Mutating a nanobody against a Trm112 family protein

Our target is a Trm112 family protein from the Ectothiorhodospiraceae, or possibly one domain of it. The site we will look at combines loops and short stretches of helix with the end of the chain.

Here is the target: MDVDPKLLEILVCPLTTVSVRALDEARLLRLNRAIARRELRYHDGSVVEVPLDEALTTTDGRIVYRIDDGIPIMLIERAIPTEYMDNWW

And here is the starting nanobody: QVQLVETGGGLVQTGGSLRLSCKASGRTSNVIKYGWFRQAPGKERDFVAKIYVADGDTTYADSVKGRFTISRDNASNMVYLLMNNLKPEDTAVYYCAARAWVLRPYSPPRLEDYWGQGTQVTVSS

In silico complex, binder last:
């Protein structure tokens, strides 16, 4: 993770203002499987097509933001909702 | 808007087999997975099996692994649940389910769940 820990302390989700943390590797693998299935969409409705190298998640686990080349992409239109990824089904 | 209709339920003896069918119609191109759930009297609806549309990957509840098989025929939009070695505890109403994207012009995309009316499976001793 190239993102400065001090930056993580002040970053918030632009959509919900909830704090963010690094997305763990198990969840990253699950999201990348969903991306390969074309089963993730950004907030703006477009399909997520490029796998995630690194990402941030809201502390409630509901929203993900990709990190590209060490830069978190903290834009509302590029938010990735993940609520459908729950284990219930 | 996805419509799901289950058929194939009935009465069967312990150790017997049944195949449930679910016909999907409507906007099925937006479905990401299909599943089967069941609800015994006085109990909550329980997960049984699911199948992903994109790659055909399947997942089963522990209680049915090795006995039940979910499958899908893409051409006919049919989803099946083959149930072998049935036990009295498998007695329930079985529901077909689909999870699909709903796209809206002025709202974020959202996943919604669609359910059939259910089909009764009764396993007698």
């Amino acid at each position: 993770m190239d993102v400065d820990p001090k930056l993580l302390e002040i970053l918030v989700c632009p959509l919900t203002t909830v704090s963010v943390r690094a997305l763990d590797e198990a969840r990253l693998l699950r999201l990348n499987r969903a991306i390969a299935r074309r089963e993730l969409r950004y907030h703006d409705g477009s399909v997520v097509e490029v796998p995630l190298d690194e990402a941030l998640t809201t502390t409630d686990g509901r929203i993900v933001y990709r990190i590209d080349d060490g830069i978190p992409i903290m834009l509302i239109e590029r938010a990735i909702p993940t609520e459908y990824m729950d284990n219930w089904w | 808007q996805v419509q799901l209709v289950e058929t194939g339920g009935g009465l069967v003896q312990t150790g017997g087999s049944l195949r449930l069918s679910c016909k999907a119609s409507g906007r099925t191109s937006n479905v990401i997975k299909y599943g089967w759930f069941r609800q015994a009297p006085g109990k909550e609806r329980d997960f049984v099996a699911k199948i992903y549309v994109a790659d055909g990957d399947t997942t089963y509840a522990d209680s049915v692994k090795g006995r039940f098989t979910i499958s899908r025929d893409n051409a006919s939009n049919m989803v099946y649940l083959l149930m072998n070695n049935l036990k009295p505890e498998d007695t329930a109403v079985y529901y077909c389910a689909a999870r699909a994207w709903v796209l809206r012009p002025y709202s974020p995309p959202r996943l919604e769940d669609y359910w059939g009316q259910g089909t009764q499976v009764t396993v007698s001793s």

On the target, the site takes in R37, Y84 and N87 in helices, and L15, R38 through H43, G45, P81, W88 and W89 in loops. Numbering runs sequentially along each chain, without an antibody scheme. All the structures and outcomes here are computed predictions, plausible but untested by experiment. Each round mutates the working design, meaning the best nanobody so far, and the one we start with has no reliable placement on the target.

We begin with R110->Y in the binder's CDR3, where the arginine has no contacts we can trust. Predicted affinity is essentially unchanged. The nanobody still finds no definite position, so we keep the starting sequence.

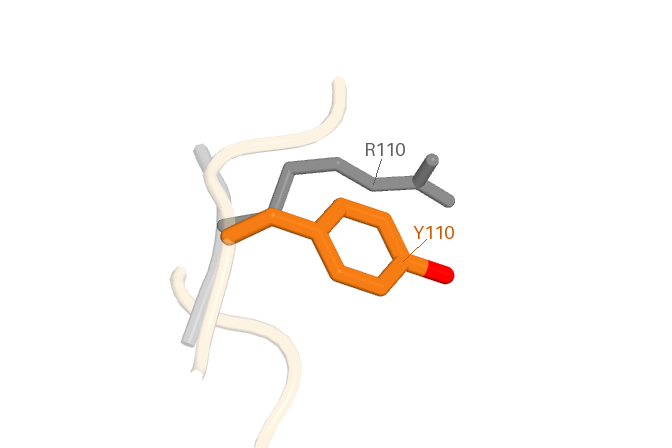
R110->Y, with the old side chain gray and the new one orange; target residues, blue in these close-ups, are too distant to appear here. The close-ups each come from a single predicted structure, whose polar contacts are dashed; a bond that most other predictions lack is treated as absent in the text.

Round two pairs I32->T in CDR1 with D113->S in CDR3, again with no dependable contacts beforehand. The modelled interface improves, and this becomes the working design. The binder's T32 lies against the target's E39 and hydrogen-bonds to it, while S113 hydrogen-bonds to the target's W89. Small hydroxyl side chains plausibly suit both spots, though we cannot divide the credit.

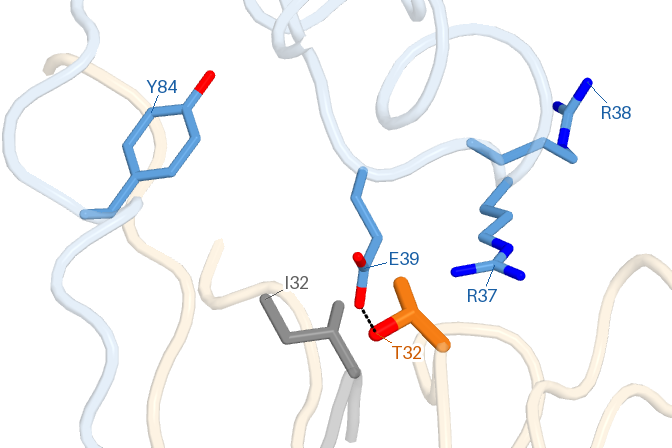
I32->T beside the target's R37, R38, E39 and Y84.

Round three makes D55->S in CDR2, with P109->Q and R110->H in CDR3. D55 forms a salt bridge with the target's R37, P109 rests on its R41, Y42 and H43, and R110 grazes its Y84. Predicted affinity is much lower, and the variant has no trustworthy placement. Losing a charge pair or a rigid proline could each be responsible.

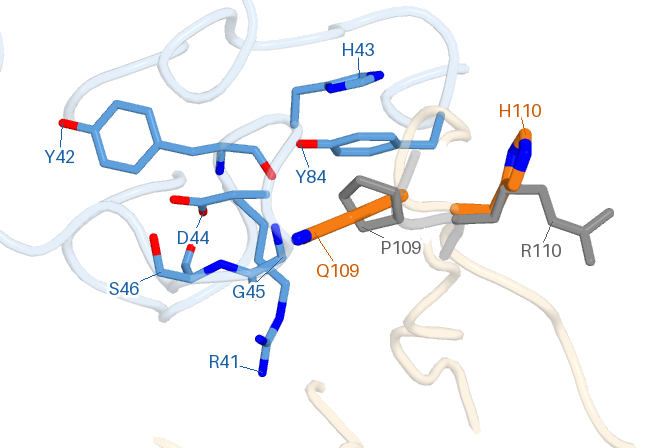
P109->Q and R110->H, laid onto the earlier design's pose, near target residues R41 through S46 and Y84.

Next comes W101->R alone. This CDR3 tryptophan hydrogen-bonds to the backbone of the target's R38 and spreads across its E39, L40, R41 and Y84. The modelled interface deteriorates sharply, leaving no clear binding position. Arginine probably cannot replace that broad ring, and it brings positive charge close to two target arginines.

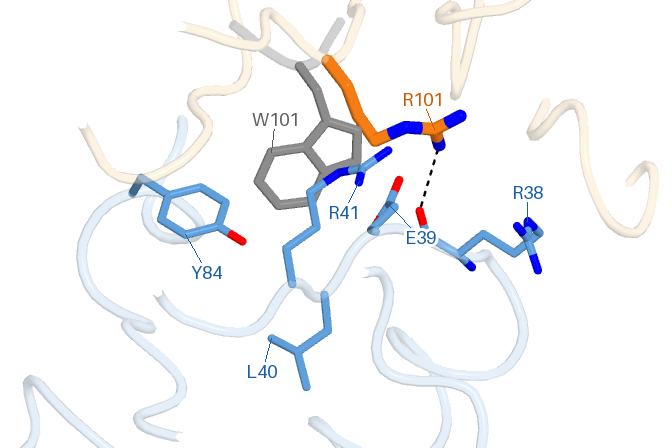
W101->R among the target's R38, E39, L40, R41 and Y84.

Round five is R99->S, also in CDR3. The arginine hydrogen-bonds to the backbone of the target's Y84 and leans on its W89. Predicted affinity is much higher, and we carry the serine forward. S99 still touches W89, but the bond to Y84 goes, as do hydrogen bonds from the binder's K33 to the W89 backbone and from its Y52 to the target's R37. These contacts do not explain the gain; perhaps a long, charged side chain is costly to accommodate here.

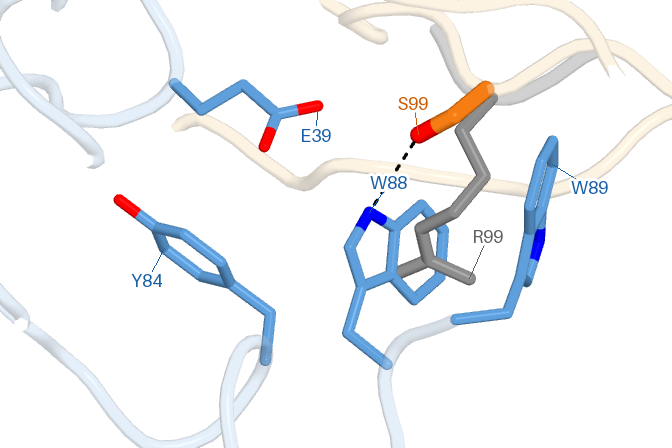
R99->S with the target's E39, Y84, W88 and W89.

In round six we have A97->D, at a CDR3 alanine that sits against the target's W89. The result is a far lower predicted affinity, with no settled arrangement of the two proteins. The likely problem is that a carboxylate pressed against a tryptophan gives up water and gets little in return.

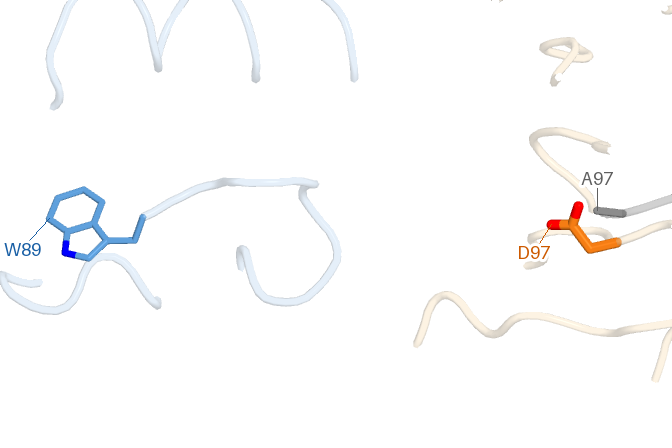
A97->D next to the target's W89.

Round seven combines G35->M in CDR1 with L111->I and S113->N in CDR3. G35 just reaches the target's W89, S113 hydrogen-bonds to that same residue, and L111 lies against the target's E39 and Y84. The modelled interface deteriorates badly, and the nanobody's position becomes uncertain. Two larger side chains may crowd W89, although the altered branching at 111 could matter too.

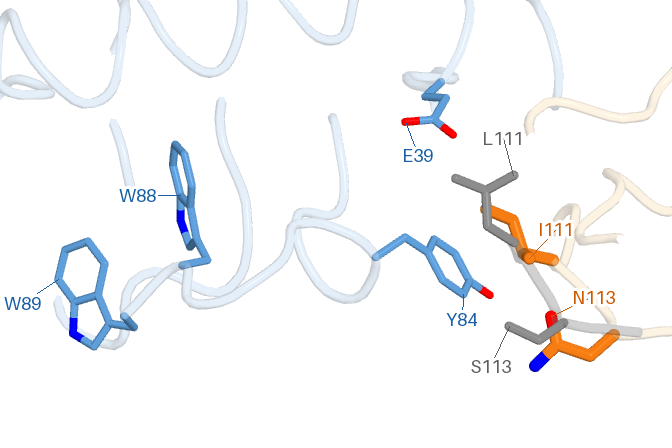
L111->I and S113->N near the target's E39, Y84, W88 and W89.

Round eight brings S99->R, W101->Y and P109->D. On the target, S99 touches W89, W101 meets R38 through R41 and Y84, and P109 rests on R41 and H43. Predicted affinity is far lower, with no dependable contacts to inspect. We have already seen serine outperform arginine at 99, and the smaller ring and lost proline may add to the cost.

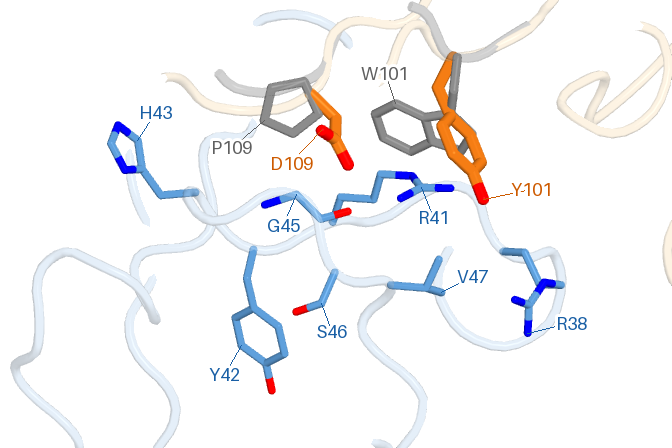
W101->Y and P109->D, laid onto the earlier design's pose, with target residues including R38, R41, Y42 and H43.

Round nine, L111->G, removes the side chain that lies against the target's E39 and Y84. The modelled interface deteriorates greatly. The nanobody still has a defined position, but G111 only brushes the target's Y84 and W88. The binder's W101 loses its hydrogen bond to the R38 backbone, while S99 gains one to W89. Leucine probably fills space that glycine leaves empty, so the working design remains the one from round five.

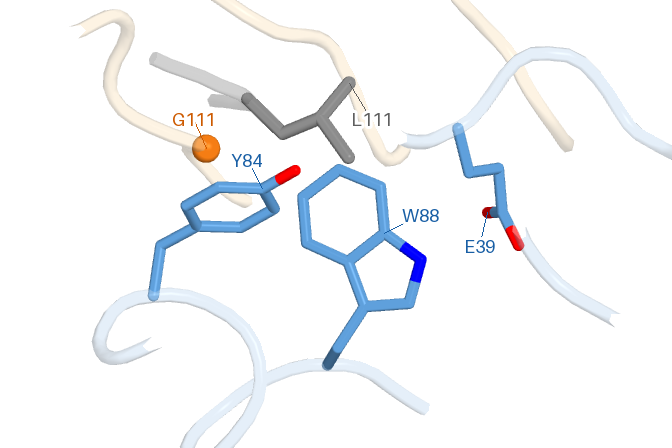
L111->G with the target's E39, Y84 and W88.

Round ten stays in CDR3, with P108->S, R110->Y and E112->S. P108 sits against the target's H43, and the other two make no consistent contact. Predicted affinity is much higher, and all three mutations join the working design. S108 hydrogen-bonds to H43 and touches the target's P81, Y110 rests on its Y84, and S112 stays unengaged. The binder's Y52 also regains its hydrogen bond to R37. A polar partner for the histidine and added aromatic packing may both help. Recall that R110->Y made no difference in round one; it may need an established interface, but this round does not isolate it.

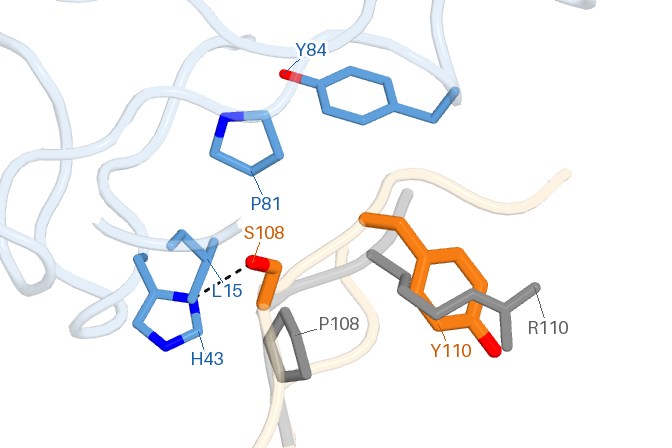
P108->S and R110->Y beside the target's L15, H43, P81 and Y84.

Round eleven moves to CDR1 for T32->K and K33->N. T32 hydrogen-bonds to the target's E39. K33 forms a salt bridge with that glutamate, touches the target's W89 and, in this design, again bonds to its backbone. We get a much lower predicted affinity and no reliable placement. A lysine one position along apparently cannot stand in for the original pair.

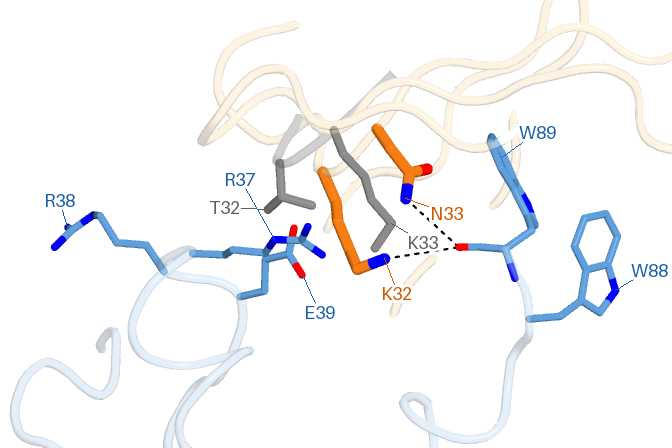
T32->K and K33->N near the target's R37, R38, E39, W88 and W89.

In round twelve, Y34->W in CDR1 comes with S107->G in CDR3. The old residues only skim the target's W89 and H43, respectively. Predicted affinity stays about level, and neither mutation is kept. The replacements make the same glancing contacts, which suggests that these side chains contribute little to the interface.

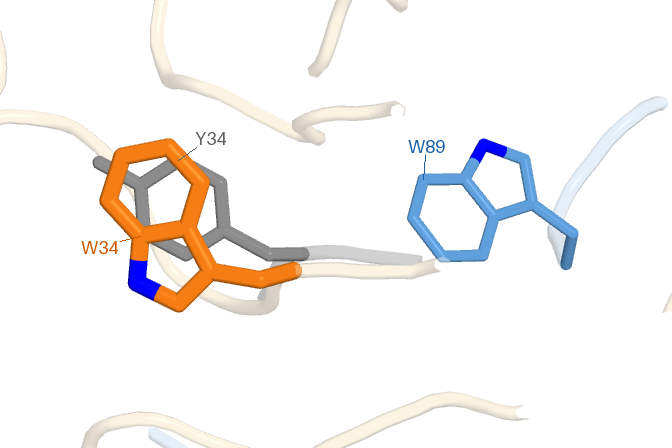
Y34->W beside the target's W89.

Round thirteen makes K33->V in CDR1 and D57->G in CDR2. K33 pairs with the target's E39 and contacts its W89, while D57 forms a salt bridge with its R37. The modelled interface deteriorates severely, and no convincing complex emerges. Removing two charge pairs is a likely cause. Both rounds that replace K33 fare poorly, though each carries a second mutation.

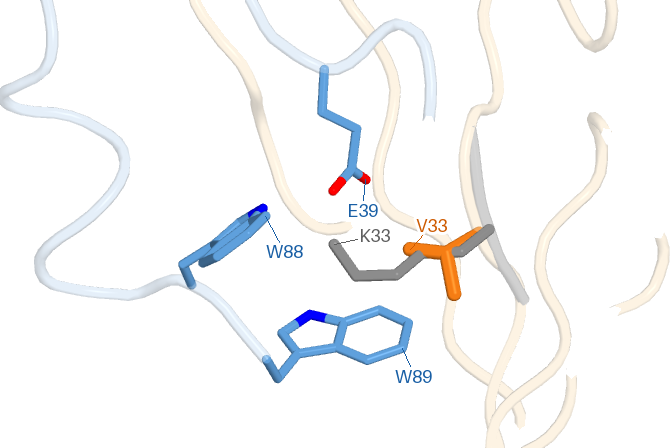
K33->V, laid onto the earlier design's pose, with the target's E39, W88 and W89.

Round fourteen combines A54->L in CDR2 with R104->D and S108->N in CDR3. A54 touches the target's R37, R104 has no lasting contact, and S108 engages the target's H43 and P81. Predicted affinity is higher, and we carry all three forward. N108 keeps the serine's contacts, L54 grazes the target's R38, and D104 has no steady partner. Elsewhere, the binder's Y52 switches its hydrogen bond from R37 to E39, K33 settles against E39, P109 trades Y42 for P81, and W101 loses its bond to the R38 backbone. No single contact explains the gain, though a less positive binder may suit this arginine-rich site.

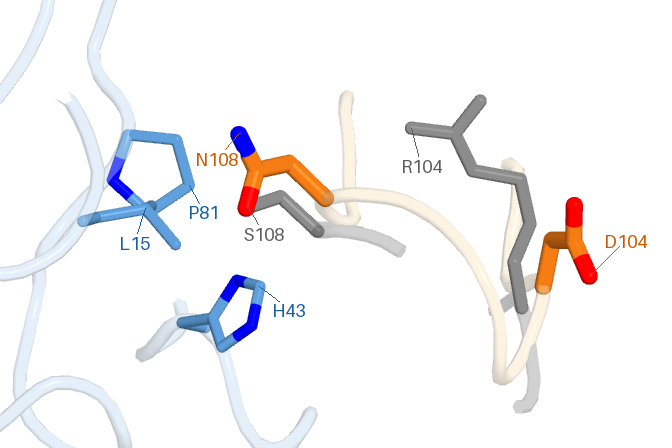
S108->N and R104->D with the target's L15, H43 and P81.

Round fifteen tries G35->S, L103->F and S113->G. G35 lightly touches the target's W89, S113 hydrogen-bonds to it, and L103 in CDR3 lies along the target's R41. The modelled interface deteriorates sharply, and the nanobody can no longer be placed with any certainty. Glycine cannot supply the hydroxyl at 113, and extra bulk at either of the other positions may also interfere.

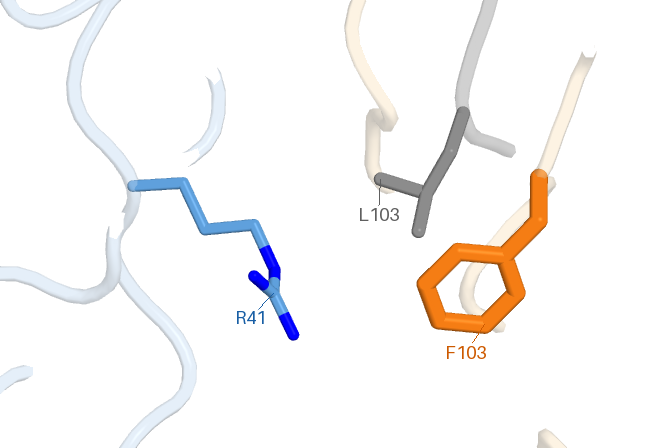
L103->F next to the target's R41.

Round sixteen brings L54->P, D55->F and L111->F. On the target, L54 brushes R38, D55 forms a salt bridge with R37, and L111 lies against E39 and Y84. Predicted affinity is far lower, with no well-defined complex. Phenylalanine cannot make that salt bridge, proline may distort CDR2, and a ring may fit poorly at 111, but we cannot separate these effects.

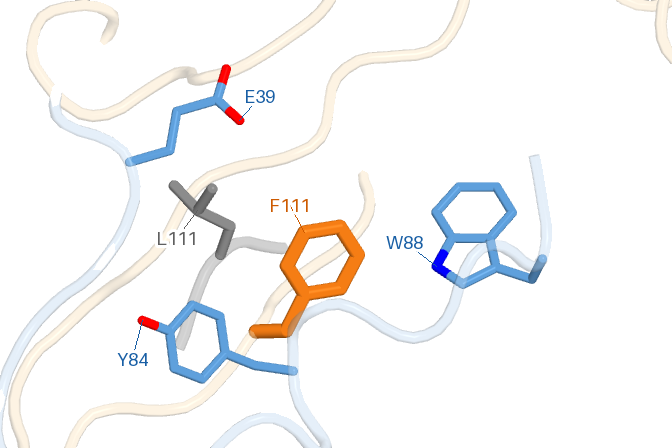
L111->F near the target's E39, Y84 and W88.

The best design overall is therefore the one from round fourteen, with a well-defined modelled interface and a much higher predicted affinity than the start. It carries I32->T, A54->L, R99->S, R104->D, P108->N, R110->Y, E112->S and D113->S.

Its sequence is: QVQLVETGGGLVQTGGSLRLSCKASGRTSNVTKYGWFRQAPGKERDFVAKIYVLDGDTTYADSVKGRFTISRDNASNMVYLLMNNLKPEDTAVYYCAASAWVLDPYSNPYLSSYWGQGTQVTVSS

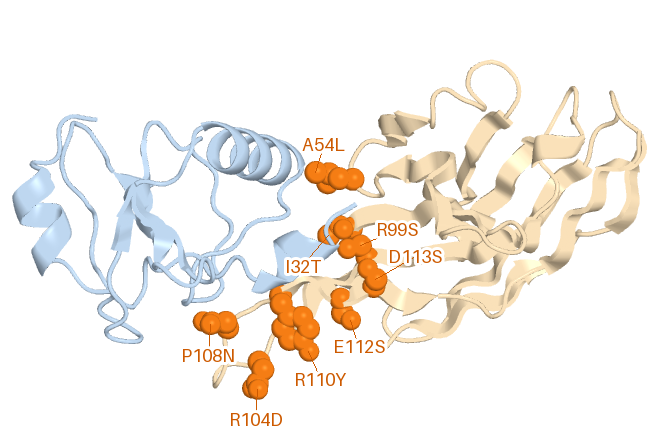
The whole final complex, with the target pale blue, the binder pale orange and the side chains that differ from the start as orange spheres.

So what does this target want from a binder? Around its W89, the predictions favor small, uncharged CDR3 side chains: A97 and S99 for close contact, and S113 for a hydrogen bond. The binder's K33, K50 and framework F37 complete that enclosure, with K50 bonding to the W89 backbone. They also favor complementary polar groups, with D55 and D57 facing the target's R37, and K33, T32 and Y52 meeting its E39.

Across the target's E39 to R41 and Y84, the predictions favor aromatic and aliphatic surface, supplied by W101, L103, Y110 and L111. Beside its H43 and P81, they favor a compact hydrogen-bonding residue at 108, followed by P109. The clearest things to avoid, each seen through a single mutation, are aspartate at 97, arginine at 99 or 101, and glycine at 111. Less directly, the combined mutations argue against giving up the salt bridges or replacing P109 or S113.